Engineer: The target is the small ribosomal subunit protein bS6 from Epsilonproteobacteria, possibly just one domain of it. The starting binder is a 79-residue minibinder.

Target sequence: MRHYETMFILKPTLVEEEIKSKIEFYKEVITKHHGVIETSLDMGMRNLAYEIKKHKRGYYYVAYFKAEPSMIVELERLYRINEDVLRFIVIKYESKKEVEAWHALVDRANKKPSHAKEKHEKTEHTHSHHTEEAESVGSHSE

Starting binder: QSEREKLFKFIIKKFTKKGISPELIERFFLAVFPLLQDDSEVENLKKYIEKNPDEIIKLVKKNDFSGVRITVLEILDKQ

Predicted structure:
């Protein structure tokens, strides 16, 4: 397994349920290919500083994971075909120094206060939770 | 104008003058923004790049974004 980081930016016009669904989709791509997500950062909606493509905002998400290099091509392909993904990057950490930096990045991510730390139970970031909660599943027989 | 916007404008201006493409500038922002947790870190990074731009610019031109992340972490840990 190798050490990876990925970040993707979703269209600002997506509603909260769509954002959550896209995030879970890419996390499942990683885990279905036997990758291990070490931690992640839900950075939320942010202004884009560079107006190269006329978009001014996007929803940012970052994952730190370990995976076989062979699945990275598929991850990037799935990003590329998804119209809701404005941008993505995948960074490989190979050398000893790079892997040490990867661990440091994981540690920084784990120390941040994150409103999405347990997104299902926290619910505020979630869009429809309050009308019924189903502890994150839509099983509210409400 | 937020501190992140001040950094963005500075980086765009500086990197464009050094011949860095808009695509690589965008990748720099993608690589760096997860590291910046508060305005103090944003300001510290901006000040460092104002004084010592060449190493970061060299890494960006090589598309070496793990090197960019390592360098930025070192900058933030020293401040």
């Amino acid at each position: 397994m190798r050490h990876y980081e990925t970040m993707f930016i979703l269209k600002p016009t997506l509603v909260e349920e769509e954002i959550k669904s896209k995030i879970e989709f890419y996390k499942e791509v990683i885990t279905k290919h036997h990758g291990v997500i070490e931690t992640s950062l839900d950075m939320g909606m942010r202004n884009l500083a560079y107006e190269i493509k006329k978009h001014k905002r996007g929803y940012y998400y970052v994952a730190y994971f370990k995976a076989e290099p062979s699945m990275i091509v598929e991850l990037e392909r799935l990003y590329r075909i998804n119209e809701d993904v404005l941008r993505f990057i995948v960074i490989k950490y190979e050398s000893k120094k790079e892997v040490e930096a990867w661990h440091a990045l994981v540690d920084r991510a784990n120390k941040k206060p994150s409103h999405a730390k347990e997104k299902h139970e926290k619910t505020e970031h979630t869009h429809s939770h309050h009308t019924e909660e189903a502890e994150s599943v839509g099983s509210h027989s409400e | 104008q937020s501190e992140r916007e001040k950094l963005f404008k500075f980086i765009i201006k500086k990197f464009t003058k050094k011949g860095i493409s808009p695509e690589l500038i965008e990748r720099f922002f993608l690589a760096v923004f997860p590291l910046l947790q508060d305005d103090s870190e944003v300001e510290n990074l901006k000040k460092y790049i104002e004084k010592n731009p060449d190493e970061i610019i060299k890494l960006v031109k090589k598309n070496d974004f793990s090197g960019v992340r390592i360098t930025v972490l070192e900058i933030l840990d020293k401040q």

Where does it sit?

Analyst: Across the target's strands, around Met7, Arg87, Ile89 and Ile91, and against the helix carrying Glu98, Leu105 and Arg108. Everything here, structures and binding outcomes alike, is a computer model's prediction rather than a measurement. Each step mutates the binder and is compared with the template, the best design so far.

Engineer: The first step is Glu26Ser in helix 2 with Arg69Ala in helix 5. Glu26 forms a salt bridge with target Arg87, and Arg69 forms one with target Glu5 while lying against Ile91. What happens?

Analyst: Predicted binding is weaker, and the model finds no reliable placement for the binder. Removing both charge pairs is a plausible cause, though their effects can't be separated.

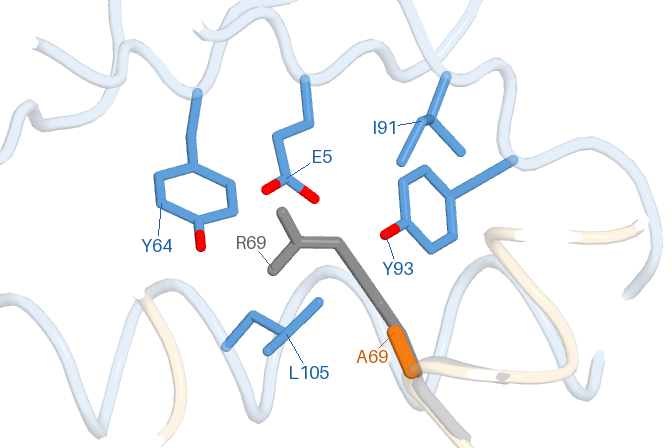
Arg69Ala overlaid on the template's pose near Glu5 and Ile91, with the old side chain gray, the new one orange and target residues blue. In every panel, a dashed line is a polar contact in that particular model; the text goes by what most predictions agree on, which may be fewer bonds.

Engineer: What about Phe65Tyr? That helix 5 ring rests on target Ile91.

Analyst: Predicted affinity is about the same, so the template stays. Tyrosine touches target Ile89 as well, while binder Arg27 loses that contact, perhaps an even trade.

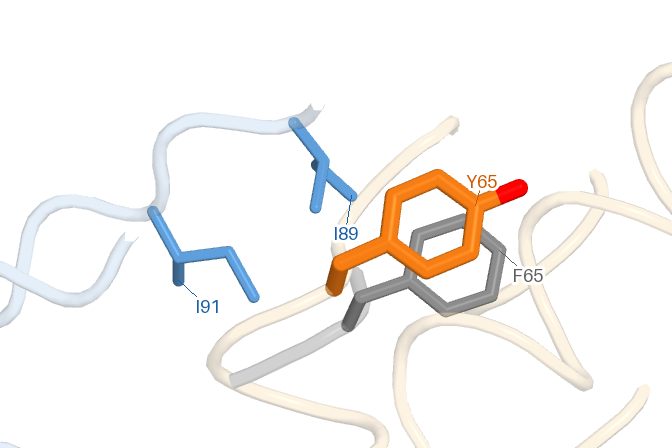
Phe65Tyr beside target Ile89 and Ile91.

Engineer: Next come Glu5Ala and Phe8Leu in helix 1, with Ala31Glu in helix 2. The binder's Glu5 has no steady partner, Phe8 meets target Ala49, and Ala31 grazes target Ile91.

Analyst: This variant is predicted to bind worse, and its pose is uncertain. Losing the ring or putting a charge beside hydrophobic Ile91 could each be responsible.

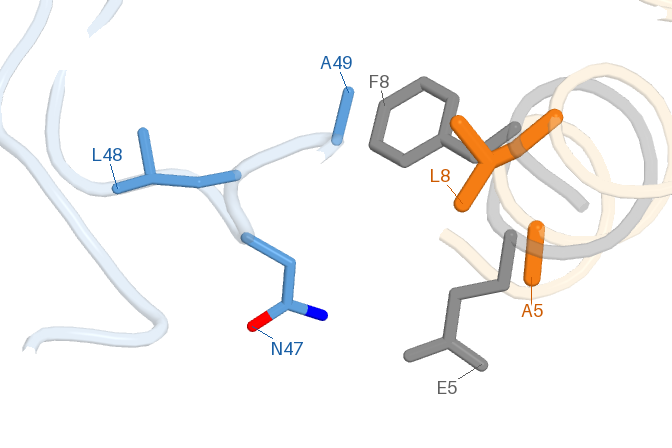
Phe8Leu and Glu5Ala near target Asn47, Leu48 and Ala49.

Engineer: And Arg4Leu alone? Arg4, in helix 1, sits close to target Arg46.

Analyst: The modelled interaction gets stronger, and this becomes the template. Leu4 only brushes target Ala49, so the benefit probably comes from relieving repulsion between positive charges. Binder Phe33 also picks up target Tyr60.

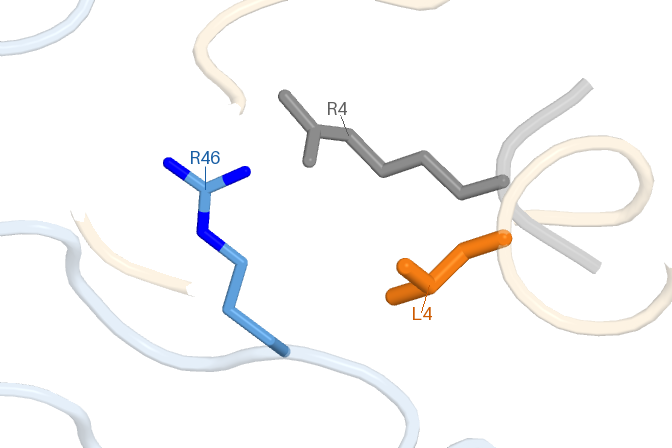
Arg4Leu near target Arg46.

Engineer: Now Phe8Met, Glu26Lys and Leu35Trp. Phe8 lies against target Ala49 and Tyr50. Glu26 hydrogen-bonds to Tyr50 and pairs with Arg87, and the backbone of Leu35, in helix 2, hydrogen-bonds to target Arg108.

Analyst: Together they are predicted to destabilize the complex, and no dependable pose emerges. Lysine would face Arg87 with the same charge, a likely penalty, but the other mutations may contribute.

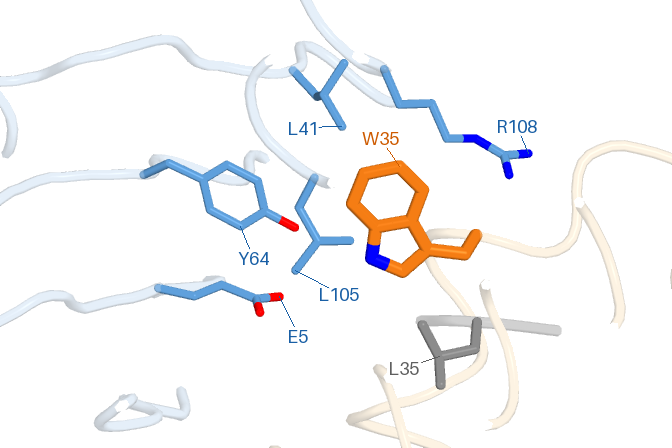
Leu35Trp near target Leu41, Tyr64, Leu105 and Arg108.

Engineer: What does Leu76Asn do? Leu76, in helix 5, just reaches target Arg108.

Analyst: Predicted binding is essentially unchanged, and the template stands. Asparagine makes the same glancing contact, suggesting this position contributes little.

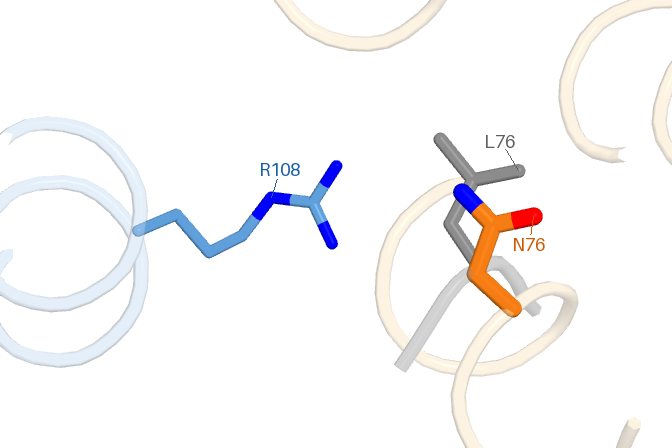
Leu76Asn beside target Arg108.

Engineer: Take Arg69Tyr with Asp77Trp, both in helix 5. Arg69 pairs with target Glu5, touches Ile91 and hydrogen-bonds to Tyr93. Asp77 has no consistent contact.

Analyst: Predicted affinity is far lower, with no trustworthy pose. Tyrosine can't replace the salt bridge to Glu5, which may explain it, although the bulky tryptophan isn't cleared.

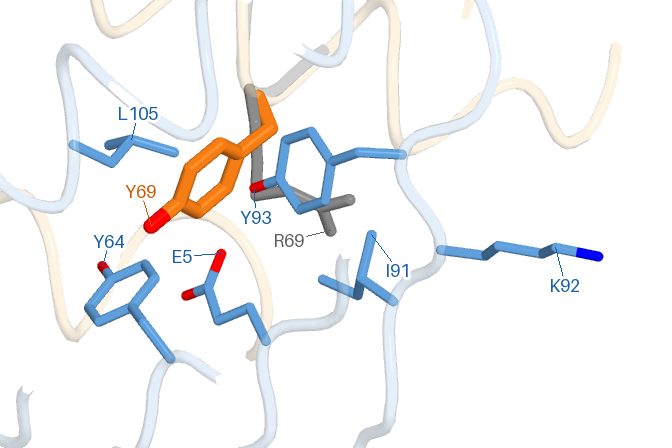
Arg69Tyr overlaid on the template's pose near target Glu5, Ile91 and Tyr93.

Engineer: How about Glu26Arg with Ile70Lys and Leu73Phe in helix 5? Glu26 holds target Tyr50 and Arg87. Ile70 nestles against target Lys97, Glu98 and Ala101, and Leu73 against Leu105 and Arg108.

Analyst: The modelled interaction gets much weaker, and the binder's position is unresolved. New positive charges would face Arg87 and Lys97, and a rigid ring might crowd the target's helix. Any of these could matter.

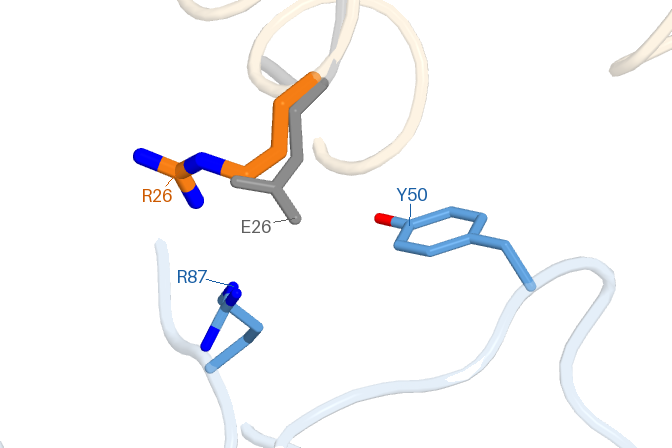
Glu26Arg overlaid on the template's pose near target Tyr50 and Arg87.

Engineer: Then Phe8Tyr with Arg69Lys. Phe8 contacts target Ala49 and Tyr50, while Arg69 engages target Glu5, Ile91 and Tyr93.

Analyst: Predicted binding is far stronger, so both mutations enter the template. Tyr8 keeps the ring's partners. Lys69 retains the salt bridge and Ile91, trades the Tyr93 hydrogen bond for simple contact, and reaches target Leu105. Its slimmer tip may fit better there, but neither mutation is isolated, and these modest contact changes don't fully explain the gain.

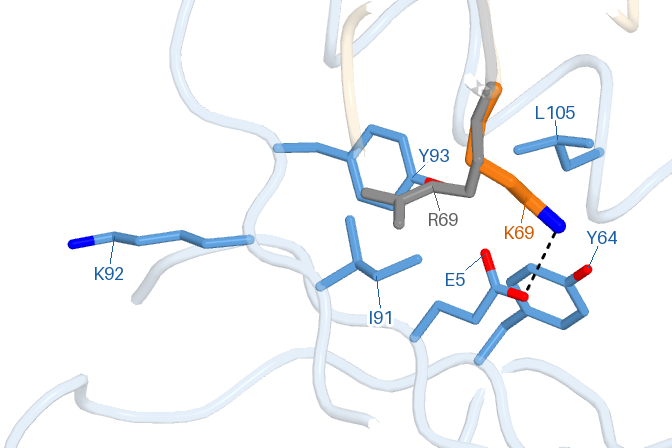
Arg69Lys among target Glu5, Ile91, Tyr93 and Leu105.

Engineer: Next are Tyr8Glu, Phe65Val and Leu73Lys. Tyr8 sits against target Ala49 and Tyr50, Phe65 now only skims Ile91, and Leu73 meets Leu105.

Analyst: Predicted affinity is lower. Val65 touches target Ile89 and Ile91, and Lys73 touches Ala104 and Leu105, but Glu8 loses Tyr50. Binder Glu26 also loses its hydrogen bond to Tyr50, and Lys69 leaves Ile91. Charges seem poor substitutes for side chains covering these largely nonpolar patches.

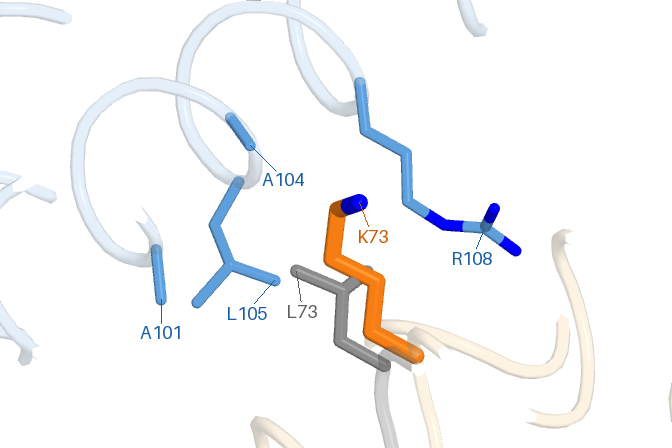
Leu73Lys beside target Ala101, Ala104, Leu105 and Arg108.

Engineer: What of Glu26Arg, Arg27Met and Phe33Trp, all in helix 2? Glu26 bonds with target Tyr50 and Arg87, Arg27 leans on Ile89, and Phe33 on Tyr60.

Analyst: That combination is predicted to bind far worse. Met27 keeps Ile89 and Trp33 adds target Met43, but Arg26 loses the hydrogen bond and puts positive charge next to Arg87. Turning attraction into repulsion is the likeliest cause, consistent with the earlier replacements of Glu26.

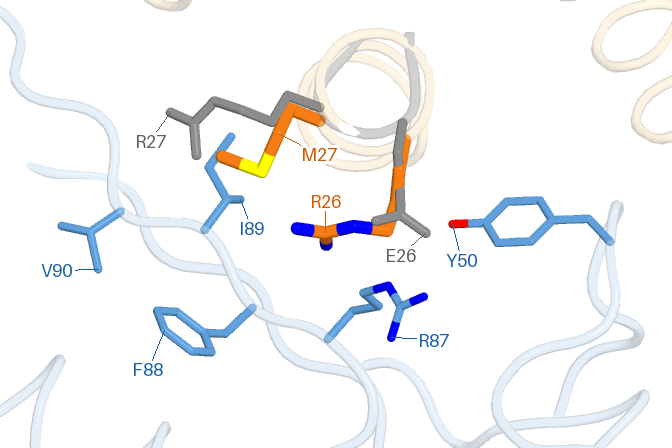
Glu26Arg and Arg27Met near target Tyr50, Arg87 and Ile89.

Engineer: Consider Gln37Glu, Ser66Ala and Leu73Met. Gln37, in a loop, hydrogen-bonds to target Arg46 and touches Lys112. Ser66, in helix 5, touches target Tyr93 and hydrogen-bonds to Glu98. Leu73 contacts Leu105.

Analyst: These are predicted to stabilize the complex, and all three carry forward. Glu37 gives up Arg46 but forms a salt bridge with Lys112. Ala66 stays against Tyr93 and Glu98 without the hydrogen bond. Met73 spreads across target Ala101, Ala104, Leu105 and Arg108. The charge pair and methionine's flexible fit are both plausible contributors.

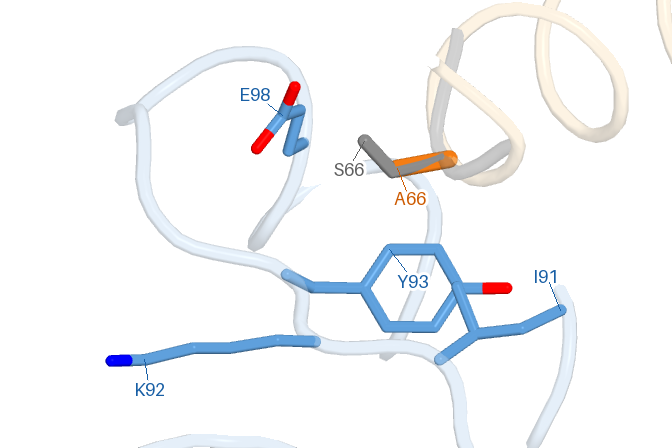
Ser66Ala near target Tyr93 and Glu98.

Engineer: And Leu30Phe by itself? Leu30, in helix 2, sits among target Met7, Arg87 and Ile89.

Analyst: The modelled interaction gets weaker. Phenylalanine keeps those partners and adds target Ile9, so the contacts don't explain the drop. Leucine's shape may simply suit this spot better.

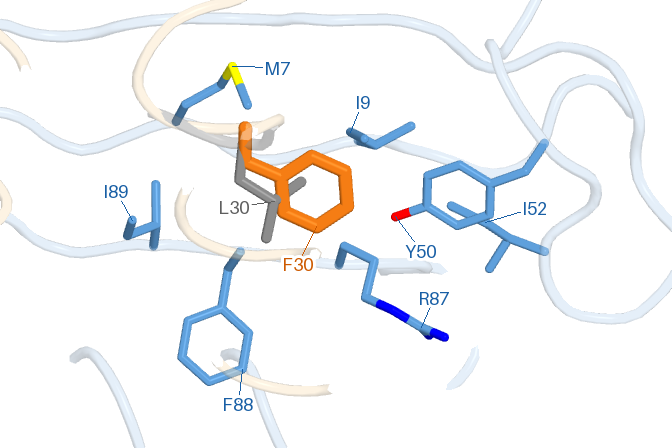
Leu30Phe among target Met7, Ile9, Arg87 and Ile89.

Engineer: What about Phe33Glu? The ring now lies against target Met43, Arg46 and Tyr60.

Analyst: Predicted affinity holds about level, so Phe33 stays. Glutamate loses Met43 and Arg46 but keeps Tyr60 and hydrogen-bonds to it, which may compensate. A ring appears optional here.

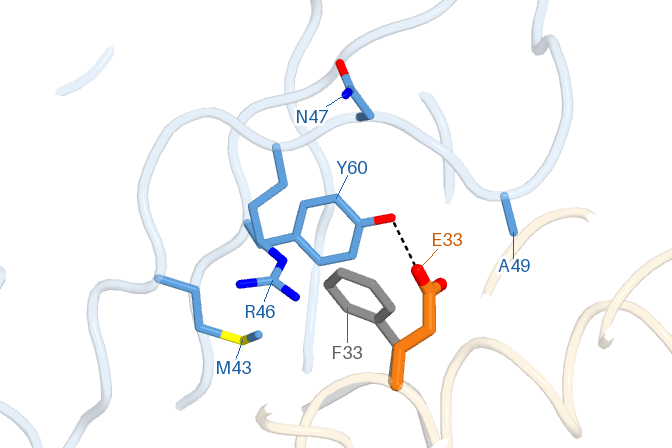
Phe33Glu near target Met43, Arg46 and Tyr60.

Engineer: Now Leu30Met with Phe33His. Leu30 touches target Met7, Arg87 and Ile89, and Phe33 touches Met43, Arg46 and Tyr60.

Analyst: Predicted binding is weaker. Met30 adds target Ile9 and Phe88, while His33 retains only Tyr60. Binder Leu4 slips off target Ala49, and Tyr8 off Tyr50. Since position 33 tolerates glutamate, replacing Leu30 is the stronger suspect, though histidine could share the blame.

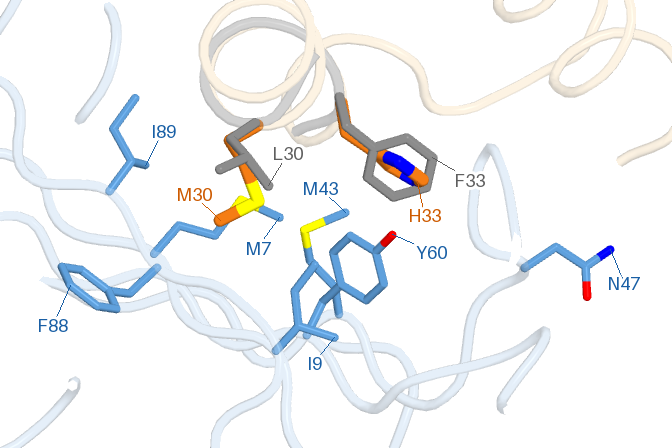
Leu30Met and Phe33His near target Met7, Ile9, Tyr60 and Ile89.

Engineer: How do Ala31Thr and Asp77Asn fare? Ala31 lightly touches target Ile89 and Ile91, and Asp77 now has a salt bridge with target Arg108.

Analyst: The modelled interaction is about as strong as before, and neither is kept. Thr31 settles against Ile91, while Asn77 has no steady partner. Either that salt bridge matters little or threonine offsets its loss.

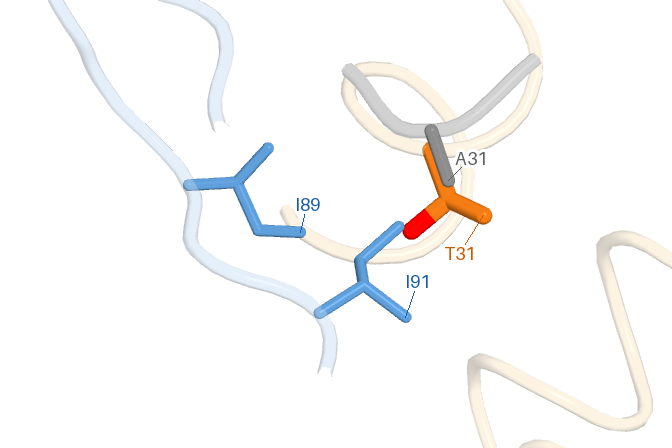
Ala31Thr beside target Ile89 and Ile91.

Engineer: Then Leu35Asn with Asp77Glu. Leu35 grazes target Leu105 and Arg108, and Asp77 pairs with Arg108.

Analyst: The pair is predicted to bind worse. Asn35 makes a backbone hydrogen bond to Arg108, but Glu77 loses the salt bridge, and binder Lys69 and Met73 lose target Leu105 and Ala101 respectively. That bridge also goes in the previous step without a net cost, so losing leucine's nonpolar side chain may matter more.

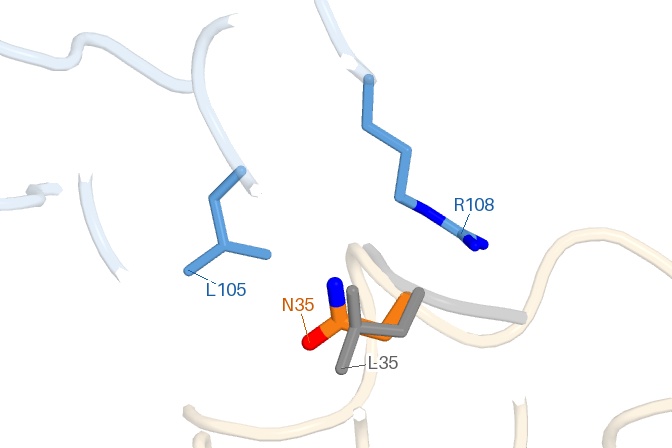
Leu35Asn near target Leu105 and Arg108.

Engineer: What does Leu4Ile do? Leu4 rests against target Ala49.

Analyst: Predicted affinity hardly moves, and leucine stays. Isoleucine makes the same contact, fitting the idea that either uncharged side chain avoids repelling target Arg46.

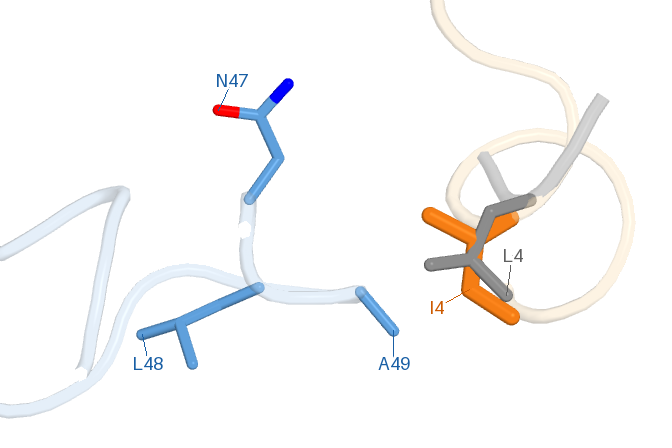
Leu4Ile near target Asn47, Leu48 and Ala49.

Engineer: And Phe33Leu, Glu41Met and Ala66Met? Phe33 covers target Met43, Arg46 and Tyr60. Glu41, in helix 3, just brushes target Arg108, and Ala66 sits against Tyr93 and Glu98.

Analyst: They are predicted to destabilize the complex greatly. Leu33 keeps only Tyr60, Met41 has no stable contact, and Met66 keeps alanine's partners. Binder Leu4 loses target Ala49, Tyr8 loses Tyr50, and Glu26 loses its hydrogen bond there. Extra bulk at 66 may shift the binder, but this step doesn't isolate it.

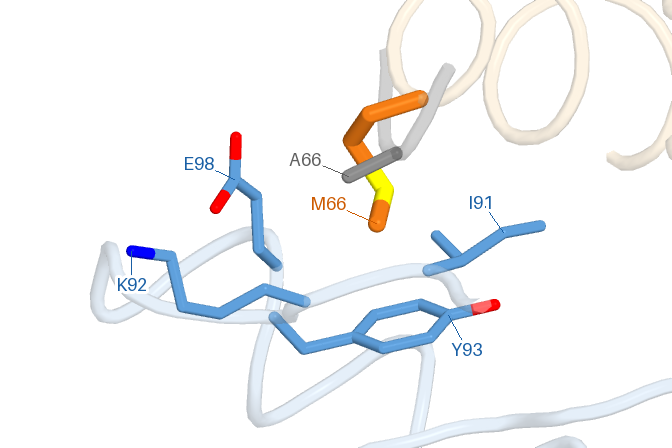
Ala66Met near target Ile91, Tyr93 and Glu98.

Engineer: Which design comes out best overall?

Analyst: The one carrying Arg4Leu, Phe8Tyr, Gln37Glu, Ser66Ala, Arg69Lys and Leu73Met. Its predicted binding is far stronger than the starting binder's, and its interface is modelled with confidence.

Final binder: QSELEKLYKFIIKKFTKKGISPELIERFFLAVFPLLEDDSEVENLKKYIEKNPDEIIKLVKKNDFAGVKITVMEILDKQ

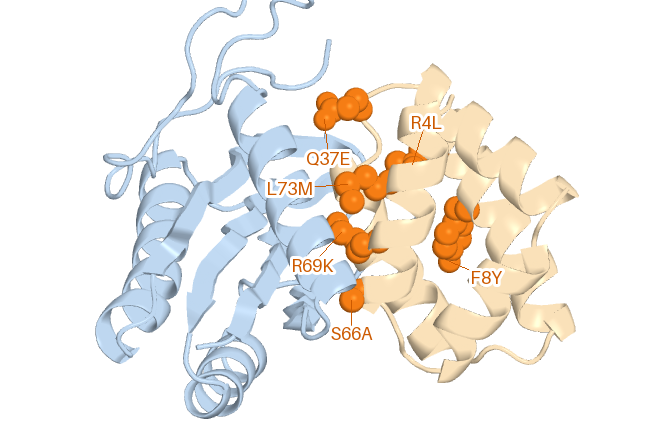
The whole final complex, with the target pale blue, the binder pale orange and side chains that differ from the start as orange spheres.

Engineer: So what does this target want from a binder?

Analyst: The predictions favor nonpolar contact framed by matching charges. The clearest single-mutation evidence supports leucine at binder position 30, against target Met7 and Ile89, and uncharged leucine or isoleucine at 4, near target Arg46 and Ala49.

From combined mutations, they favor Glu26 facing target Arg87 and Tyr50, Lys69 facing target Glu5, and Glu37 facing target Lys112. They also favor an aromatic residue at 8 against target Ala49 and Tyr50, a small one at 66, and the binder's nonpolar Ile70 and Met73 along the target's helix. Binder positions 33, 65 and 76 tolerate some change.

They disfavor positive charge at binder positions 4 and 26, losing it at 69, and replacing Leu30 with phenylalanine or, less certainly, methionine. Touching more of the target does not by itself raise predicted affinity.